The nanobody covered a patch of helices and loops on its target, a phosphotransferase enzyme family protein from Actinomycetes. The patch included a helix late in the target's sequence, the loop that followed it, several earlier segments and both ends of the chain. It offered a mixture of small hydrophobic side chains, aromatic rings and charged groups.

Target sequence: MTQLPWSELPRSVRDEVERRVGRVTASHPATGGRSNITTTLHTPHGPVFIKGARERPFVGSLRNEAATNPYVRELAPALLWSFETDGWVMLGFEHVDGHRADFSPGSADLPLLREALTQLEGLPLPPHATARVERHYDHEPAMSGEALVHSDLNRHNVLIAQGRAHIVDWAWACRGAPWVDLAMCAFGLMVAGHTIQAAEDWCRPSRVWTDGPHLDRFTAAHARVWAHAVSVDPSDWKQRAADIAQRWASAHGMAQTSIRSKEVPP

Starting nanobody (VHH) sequence: QLQLVESGGGLVQAGGSMRLSCAASRNVYFSVAGWHRQAPGKQRELVAKIKGDSTSYADSVKGRFTISRDNTKNTVYLQMNSLKVEDTAVYYCAALEDFPYNAYWGQGTQVTVSS

Structure prediction before any mutation:
Amino acid sequence: MTQLPWSELPRSVRDEVERRVGRVTASHPATGGRSNITTTLHTPHGPVFIKGARERPFVGSLRNEAATNPYVRELAPALLWSFETDGWVMLGFEHVDGHRADFSPGSADLPLLREALTQLEGLPLPPHATARVERHYDHEPAMSGEALVHSDLNRHNVLIAQGRAHIVDWAWACRGAPWVDLAMCAFGLMVAGHTIQAAEDWCRPSRVWTDGPHLDRFTAAHARVWAHAVSVDPSDWKQRAADIAQRWASAHGMAQTSIRSKEVPP
Amino acid sequence: QLQLVESGGGLVQAGGSMRLSCAASRNVYFSVAGWHRQAPGKQRELVAKIKGDSTSYADSVKGRFTISRDNTKNTVYLQMNSLKVEDTAVYYCAALEDFPYNAYWGQGTQVTVSS
């Protein structure tokens, strides 16, 4: 995927942004985005966070994020404007001046994250959210449901500002079982150094948490996703995550993950 | 379901060249694509990988193999030059979406290098 700085956007796109925000005086690129551009712009009216894409899956993802924002405004930075021109989809958000949440044991950010997840659990499912979260997990039926799912809950998508947690990057918002985001958050806690028991205990006060067969099956499907990712693109951090996912599945009595011959050759 | 389909394998004499192709069955973007191979009785090994504009290769094929991609055709290529008998294997295309890390494998294509 091609990442571009502000100065390399087409002039037509920059002009349309400046019509909305005024003259751009500086930009601070973000790293790790799933867009062709992700940056904070400095303008006469203060900072504005923008995302833009012209490449096929990212265009669709940004349209989904724009459509989702009205339904998640209590959790997400407000979408100020959006437009499409010259093959680009462009989104402008209010800037949130904060830090990425610390998922490690003992973090003061964890109570704030729990409050945000409780708010998410109460949100209605947007009409456009027709994609199902389990399609990315071998179509595991245990993950099916009619709740709003962020589907990418991890420490990189939670910002702490002004005593609140903000959940960002709603590009993959979809539908599924109401506990799915919380289970993905539990995995993030484990990756950050919590034991399996500590991460699950952190989740148990939630009304949507499950300790039954649905969680068992999720842990198996989730471990297979990580094992498949490692098999295609090995790295130390992926292997560590896959090892944690497999230990979680084993703790739930699930067999050690094997890669099926149809999906990954022996 | 999305499938990866390899083509271009077959029989070739040592010192020869061959180009493998891997096409996705529908339009999709992969953050990582690569070629793996498995010789009889051996473990599967990563041969070549492309991630964005960055490429990497196993030591045994550096300077002889070249991975490339055509995003307009959703196709990944492996150009194999100066082939050796040791390159005989089933070659598998593999790809990874950036999120949620969906992984896809082809069913493989046989490459046989005769002396």
């Amino acid at each position: 995927m091609t990442q571009l700085p502000w100065s390399e956007l087409p002039r037509s796109v920059r002009d349309e942004v400046e019509r909305r925000v005024g003259r751009v005086t500086a930009s601070h690129p973000a790293t790790g985005g799933r867009s062709n551009i992700t940056t904070t712009l400095h303008t006469p009216h203060g900072p504005v966070f923008i995302k833009g894409a012209r490449e096929r899956p990212f265009v669709g993802s940004l349209r989904n994020e724009a459509a989702t924002n009205p339904y998640v405004r209590e959790l997400a930075p407000a979408l100020l404007w959006s437009f499409e021109t010259d093959g680009w989809v462009m989104l402008g958000f209010e800037h949130v001046d904060g830090h990425r949440a610390d998922f490690s044991p003992g973090s003061a950010d964890l109570p704030l994250l729990r409050e945000a997840l409780t708010q998410l659990e109460g949100l209605p499912l947007p009409p456009h959210a027709t994609a199902r979260v389990e399609r990315h997990y071998d179509h595991e039926p245990a993950m099916s449901g009619e709740a709003l799912v962020h589907s990418d809950l991890n420490r990189h998508n939670v910002l702490i500002a002004q005593g609140r947690a903000h959940i960002v990057d709603w590009a993959w918002a979809c539908r599924g079982a109401p506990w799915v985001d919380l289970a993905m958050c539990a995995f993030g806690l484990m990756v950050a150094g919590h034991t399996i028991q500590a991460a699950e205990d952190w989740c148990r006060p939630s009304r949507v948490w499950t300790d039954g067969p649905h969680l068992d099956r999720f842990t198996a499907a989730h471990a297979r996703v990580w094992a498949h990712a490692v098999s295609v693109d090995p790295s130390d951090w992926k292997q560590r995550a896959a090892d944690i996912a497999q230990r979680w599945a084993s703790a739930h009595g699930m067999a050690q993950t094997s890669i099926r011959s149809k999906e990954v050759p022996p | 379901q999305l499938q990866l389909v390899e083509s271009g394998g077959g029989l070739v004499q040592a010192g020869g060249s061959m180009r493998l192709s891997c096409a996705a069955s529908r339009n999709v973007y992969f953050s990582v694509a690569g070629w793996h191979r498995q010789a009889p009785g051996k473990q599967r090994e990563l041969v070549a990988k492309i991630k964005g504009d960055s490429t990497s290769y196993a030591d045994s094929v550096k300077g002889r193999f070249t991975i490339s991609r055509d995003n307009t055709k959703n196709t990944v290529y492996l150009q194999m030059n100066s082939l050796k008998v040791e390159d005989t294997a089933v070659y598998y295309c593999a790809a990874l979406e950036d999120f949620p890390y969906n992984a896809y494998w082809g069913q493989g294509t046989q490459v046989t290098v005769s002396s």

Every structure described here was computed, and every effect on binding was judged from the modelled interface rather than measured. Each variant was made from the best design up to that point, called the current lead, and compared with it.

## Variant 1: Leu96Tyr

The first edit placed a tyrosine in the binder's CDR3 loop, where Leu96 lay against Ala229 and Val232 of the target helix. Here Leu96Tyr sharply lowered predicted binding, and the starting design remained the current lead.

The variant could not be placed on the target with confidence, so its contacts were unknown. A leucine resting on such small side chains probably sat close to the helix, with little room for a long, rigid ring.

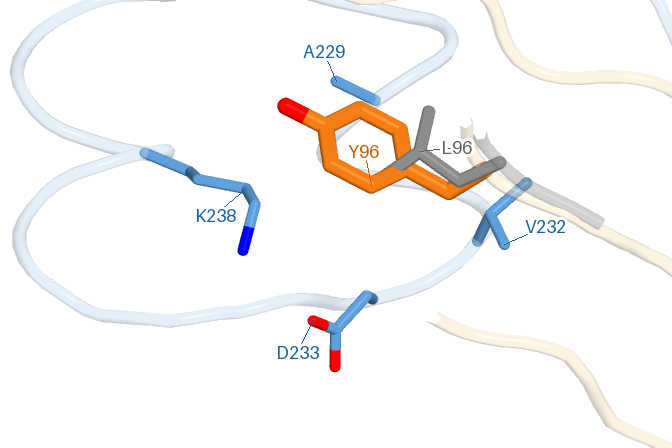
Leu96Tyr is shown with the old side chain in gray, the new one in orange, and target residues Ala229, Val232, Asp233 and Lys238 in blue. Dashes in these pictures mark polar contacts in a single prediction; only those that persist from model to model count as bonds in the text.

## Variant 2: Val32Pro

Val32 in the binder's CDR1, which touched the target's loop residue Asp233, was changed to proline. Binding was evaluated for Val32Pro, which was predicted to hurt it, and valine was kept.

No reliable pose emerged. Proline restricts the backbone and lacks an amide hydrogen, so it may have distorted this end of CDR1.

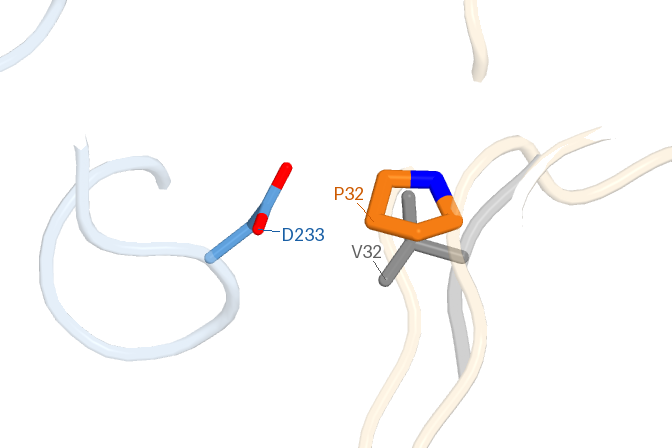
Val32Pro is shown beside the target's Asp233.

## Variant 3: Ala103Val

This edit added two methyl groups to Ala103, a CDR3 residue resting on His228 of the target helix. Ala103Val made computed binding much weaker and was dropped.

The arrangement of the complex was too uncertain to inspect. Valine branches right beside the backbone, and a plausible reading was that it crowded a gap that alanine fitted.

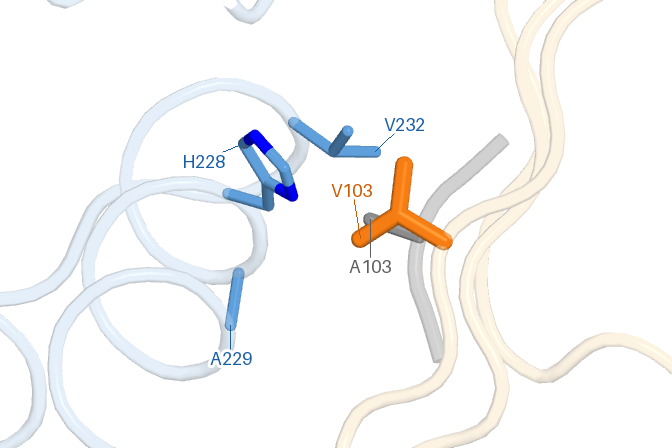
Ala103Val is shown with target residues His228, Ala229 and Val232.

## Variant 4: Val32Tyr

The binder's Val32, in contact with the target's Asp233, was next replaced by tyrosine. Val32Tyr weakened predicted binding, so the starting design was still the current lead.

Again there was no trustworthy pose. Proline and tyrosine differ greatly, and their shared outcome suggested that the position suited a compact side chain on an ordinary backbone.

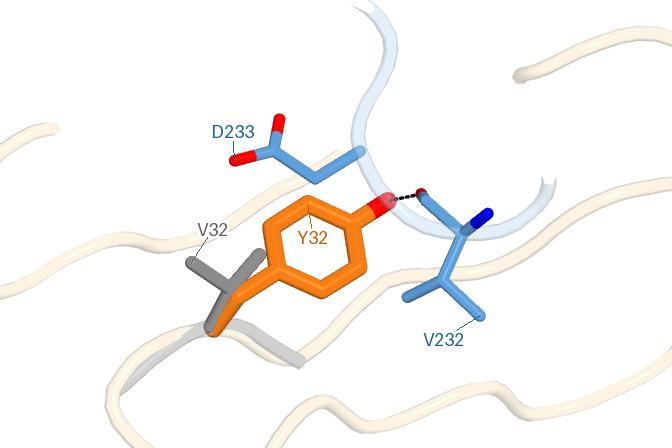
Val32Tyr is shown near the target's Val232 and Asp233.

## Variant 5: Pro100Ile

Pro100 in CDR3, which lay against the target's His136, became isoleucine. If the binder took on Pro100Ile, the prediction indicated, its engagement with the target would be greatly enhanced. This variant became the current lead.

Ile100 met a different surface, the target's helical residues Val225, Trp226 and Ala229. Elsewhere, the binder's framework residue His36 came to touch the target's Val232 and hydrogen-bond to its backbone. The binder's Asp98 moved its packing from the target's Arg34 to Trp172, while the binder's Phe99 lost contact with the target's Arg34 and Asp152. The gain probably came from covering a hydrophobic patch with an aliphatic side chain, perhaps helped by freeing the loop from proline's constraint.

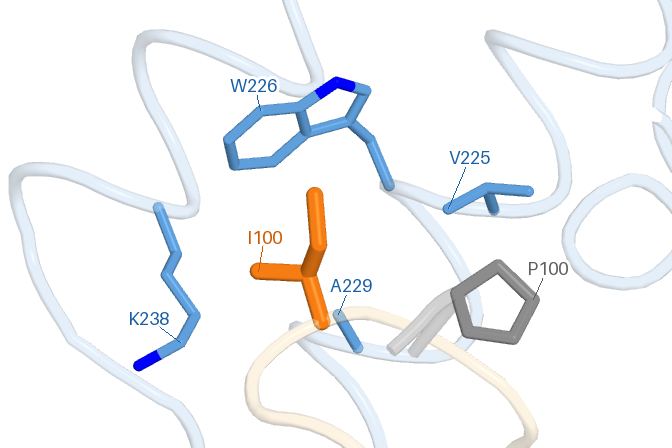
Pro100Ile is shown with the old binder laid onto the new pose, alongside target residues Val225, Trp226, Ala229 and Lys238.

## Variant 6: Ser31Asp

Aspartate was introduced in CDR1 in place of Ser31, which had no consistent contact with the target. Bearing Ser31Asp, the binder was predicted to bind more strongly. The current lead now carried both Pro100Ile and Ser31Asp.

Asp31 formed a salt bridge with Arg34 in a target loop. The likely benefit was a pairing of opposite charges, obtained without giving up an existing contact.

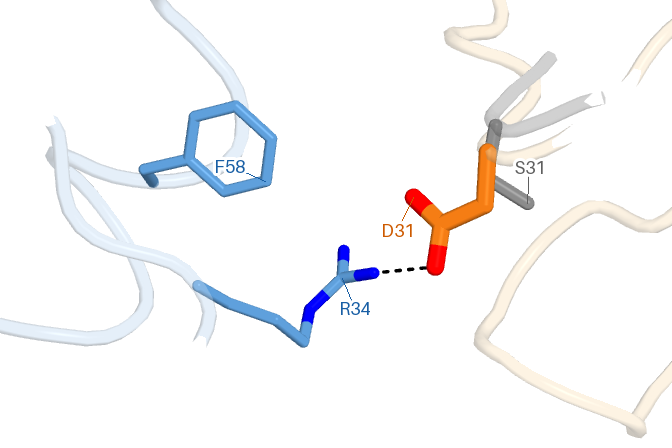
Ser31Asp is shown with the target's Arg34 and Phe58.

## Variant 7: Tyr29Leu

Leucine replaced Tyr29 in CDR1, which had leaned on the target's Pro57 and Phe58 and hydrogen-bonded to the backbone of its Met1. Here Tyr29Leu lowered modelled binding, and tyrosine was retained.

Leu29 still touched Pro57 and Phe58 and also reached the target's Glu55, but the bond to Met1 was gone. Hydrogen bonds from the binder's Asp53 to the target's Thr2 and from the binder's Asp98 to the target's His136 also disappeared. Hydrophobic contact alone apparently could not replace a ring that both packed and carried a polar group.

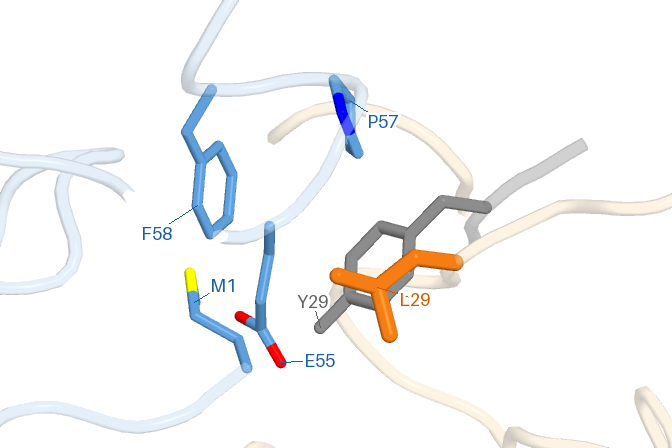
Tyr29Leu is shown among target residues Met1, Glu55, Pro57 and Phe58.

## Variant 8: Tyr101Gln

This edit put glutamine in place of Tyr101 in CDR3. In the current lead, the tyrosine sat among the target's His136, Tyr137, Trp172 and Val225 and hydrogen-bonded to Tyr137. When binding was computed for Tyr101Gln, the edit hurt it severely and was not carried forward.

Gln101 touched only His136. That histidine gained a hydrogen bond with the binder's Asn102 but lost the one with its Asp98, and the binder's Asp31 lost its salt bridge to the target's Arg34. A flexible, polar side chain seemed a poor substitute for a broad ring in this largely aromatic site.

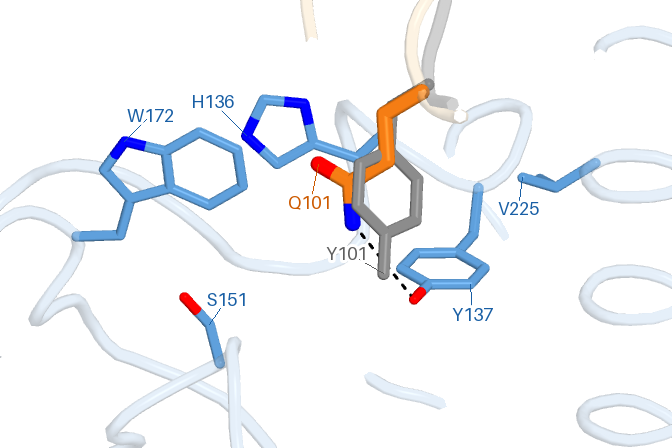
Tyr101Gln is shown with target residues His136, Tyr137, Ser151, Trp172 and Val225.

## Variant 9: Lys49Asn

Lys49 in CDR2, which lay along the target's Asp233 and formed a salt bridge with it, was changed to asparagine. Lys49Asn made predicted binding little different, and the current lead kept its lysine.

Asn49 hydrogen-bonded to Asp233 and to the backbone of the target's Val232, while the binder's Lys51 took over the salt bridge. These replacements probably offset the loss, showing how a neighbor can mask the removal of a charge.

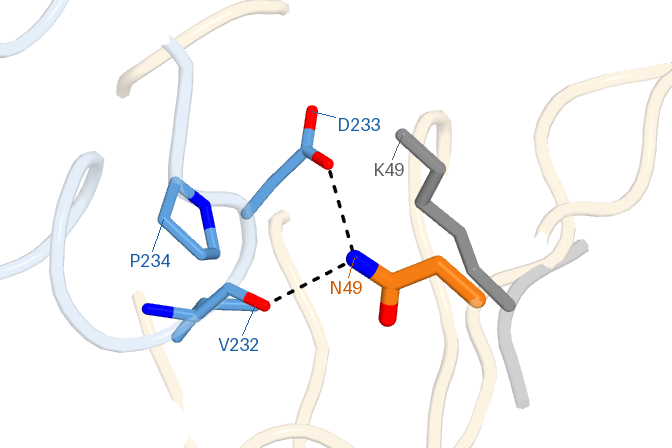
Lys49Asn is shown beside target residues Val232, Asp233 and Pro234.

## Variant 10: Tyr101Leu

Leucine was tried in place of the binder's Tyr101, whose target partners were His136, Tyr137, Trp172 and Val225. Tyr101Leu greatly weakened modelled binding and was set aside.

Leu101 reached His136 and Trp172 but neither Tyr137 nor Val225. As with glutamine, the hydrogen bond to His136 passed from the binder's Asp98 to its Asn102. Being hydrophobic was evidently not enough, and the site probably rewarded tyrosine's length, flat face or hydroxyl group.

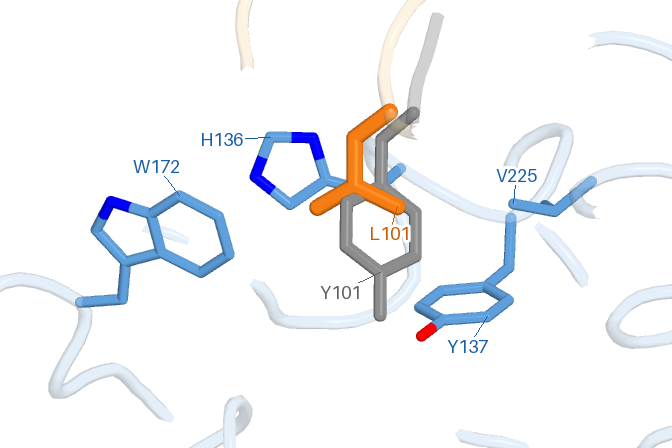
Tyr101Leu is shown with target residues His136, Tyr137, Trp172 and Val225.

## Variant 11: Leu96Phe

The binder's Leu96, still resting on the target's Ala229 and Val232, was exchanged for phenylalanine. If the binder took on Leu96Phe, its engagement with the target was expected to be badly impaired, so leucine stayed.

No dependable pose was obtained. Because phenylalanine lacks tyrosine's hydroxyl and also fared very poorly, the bulk or shape of the ring was the likelier problem in both variants.

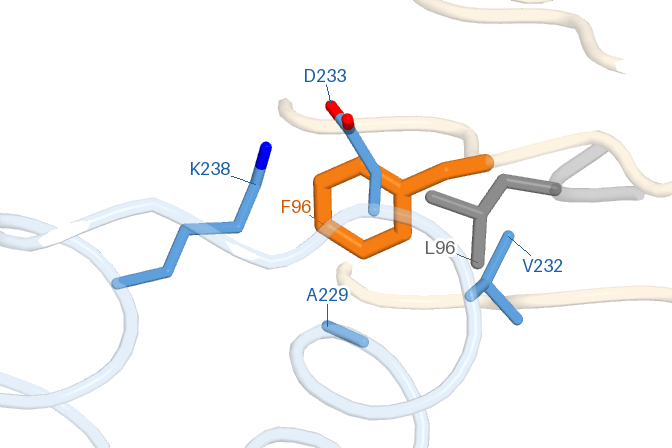
Leu96Phe is shown near target residues Ala229, Val232, Asp233 and Lys238.

## Variant 12: Phe99Tyr

This edit added a hydroxyl to Phe99 in CDR3, which in the current lead touched the target's Trp237. Bearing Phe99Tyr, the binder was predicted to bind with about the same strength, and the edit was not adopted.

Tyr99 kept the contact with Trp237, and the binder's Tyr29 gained packing against the target's Met1. The new hydroxyl found no hydrogen-bond partner on the target, which may explain why it mattered so little.

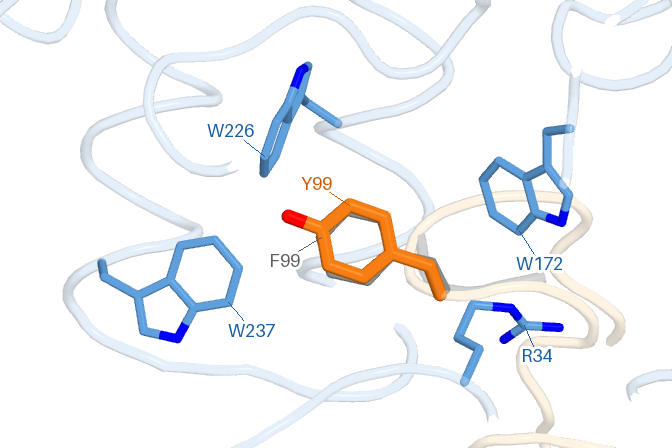
Phe99Tyr is shown with target residues Arg34, Trp172, Trp226 and Trp237.

## Variant 13: Tyr101Ile

Isoleucine replaced the binder's Tyr101, the ring that spanned the target's His136, Tyr137, Trp172 and Val225. Here Tyr101Ile lowered computed binding by a wide margin, leaving the current lead unchanged.

Ile101 retained only the His136 contact, and that histidine again bonded to the binder's Asn102 instead of its Asp98. The binder's Leu46 and Lys49 also stopped packing against the target's Pro234 and Asp233, respectively. All three replacements for the tyrosine were smaller and nonaromatic, so an underfilled site and the missing bond to Tyr137 offered a likely common explanation.

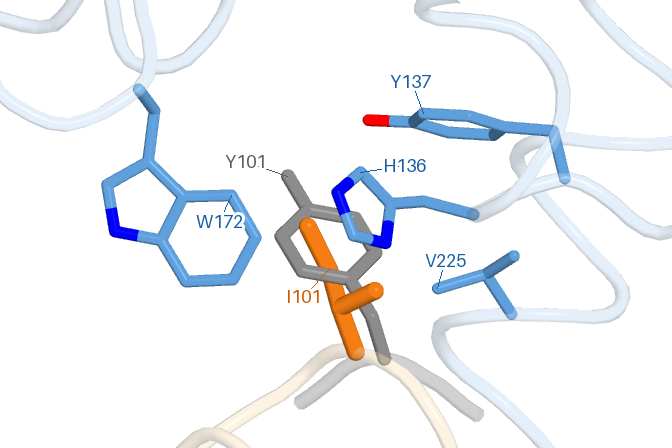
Tyr101Ile is shown among target residues His136, Tyr137, Trp172 and Val225.

## Variant 14: Ala94Leu

Ala94, at the base of CDR3 and in contact with the target's Val232, was enlarged to leucine. Binding was evaluated for Ala94Leu, which hurt it greatly in the prediction, and alanine was kept.

The binder's position on the target could not be established. The larger side chain may have collided with the helix or displaced neighboring parts of the binder.

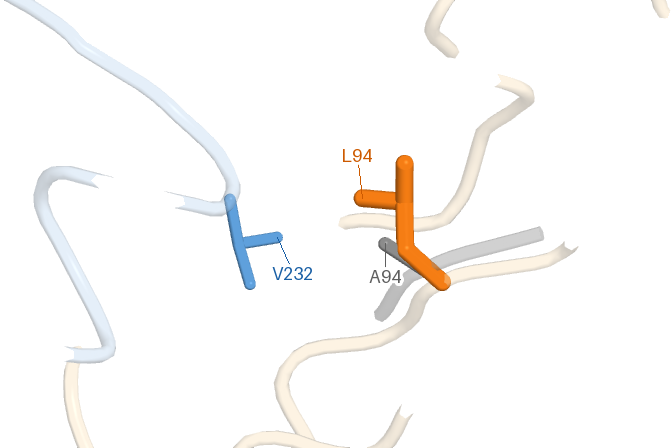
Ala94Leu is shown beside the target's Val232.

## Variant 15: Phe99Met

Flexible methionine was substituted for the binder's Phe99, whose ring lay against the target's Trp237. Phe99Met made no appreciable difference to predicted binding, and phenylalanine remained.

Met99 touched the target's Arg34 and Trp172 instead, and the binder's Asp53 lost its hydrogen bond to the target's Thr2. Together with the tyrosine result, this suggested that a sizeable, mostly nonpolar side chain could settle here in more than one way.

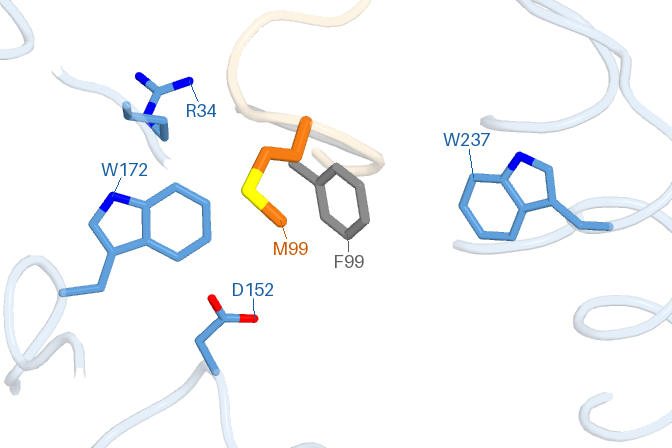
Phe99Met is shown with target residues Arg34, Asp152, Trp172 and Trp237.

## The final design

The best design overall was Variant 6, carrying Pro100Ile and Ser31Asp. Its predicted binding was far better than that of the starting nanobody, and its interface was modelled with confidence.

Final sequence: QLQLVESGGGLVQAGGSMRLSCAASRNVYFDVAGWHRQAPGKQRELVAKIKGDSTSYADSVKGRFTISRDNTKNTVYLQMNSLKVEDTAVYYCAALEDFIYNAYWGQGTQVTVSS

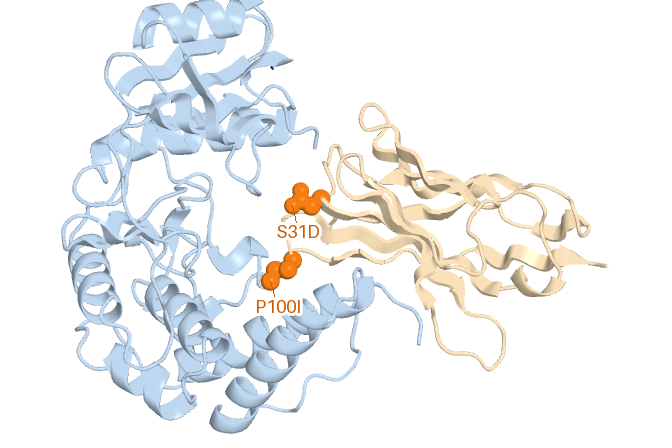
The whole final complex is shown with the target in pale blue, the binder in pale orange, and the side chains from Ser31Asp and Pro100Ile as orange spheres.

The predictions favored a binder whose CDR3 fitted closely along the target helix from Val225 to Val232. That meant isoleucine rather than proline at binder position 100, leucine at 96, and small alanines at 94 and 103. Beside the helix, they favored a tyrosine at binder position 101 that filled the site formed by the target's His136, Tyr137, Trp172 and Val225. In CDR1, they preferred aspartate at 31 opposite the target's Arg34, tyrosine at 29 for both packing and hydrogen bonding, and a compact valine at 32.

Binder positions 99 and 49 were more forgiving. The former accepted phenylalanine, tyrosine or methionine, and the latter accepted asparagine when a nearby lysine could pair with the target's Asp233. The changes to avoid, according to the predictions, were above all aromatic rings at binder position 96, larger side chains at 94 or 103, and smaller nonaromatic ones at 101, followed by proline or tyrosine at 32 and leucine at 29.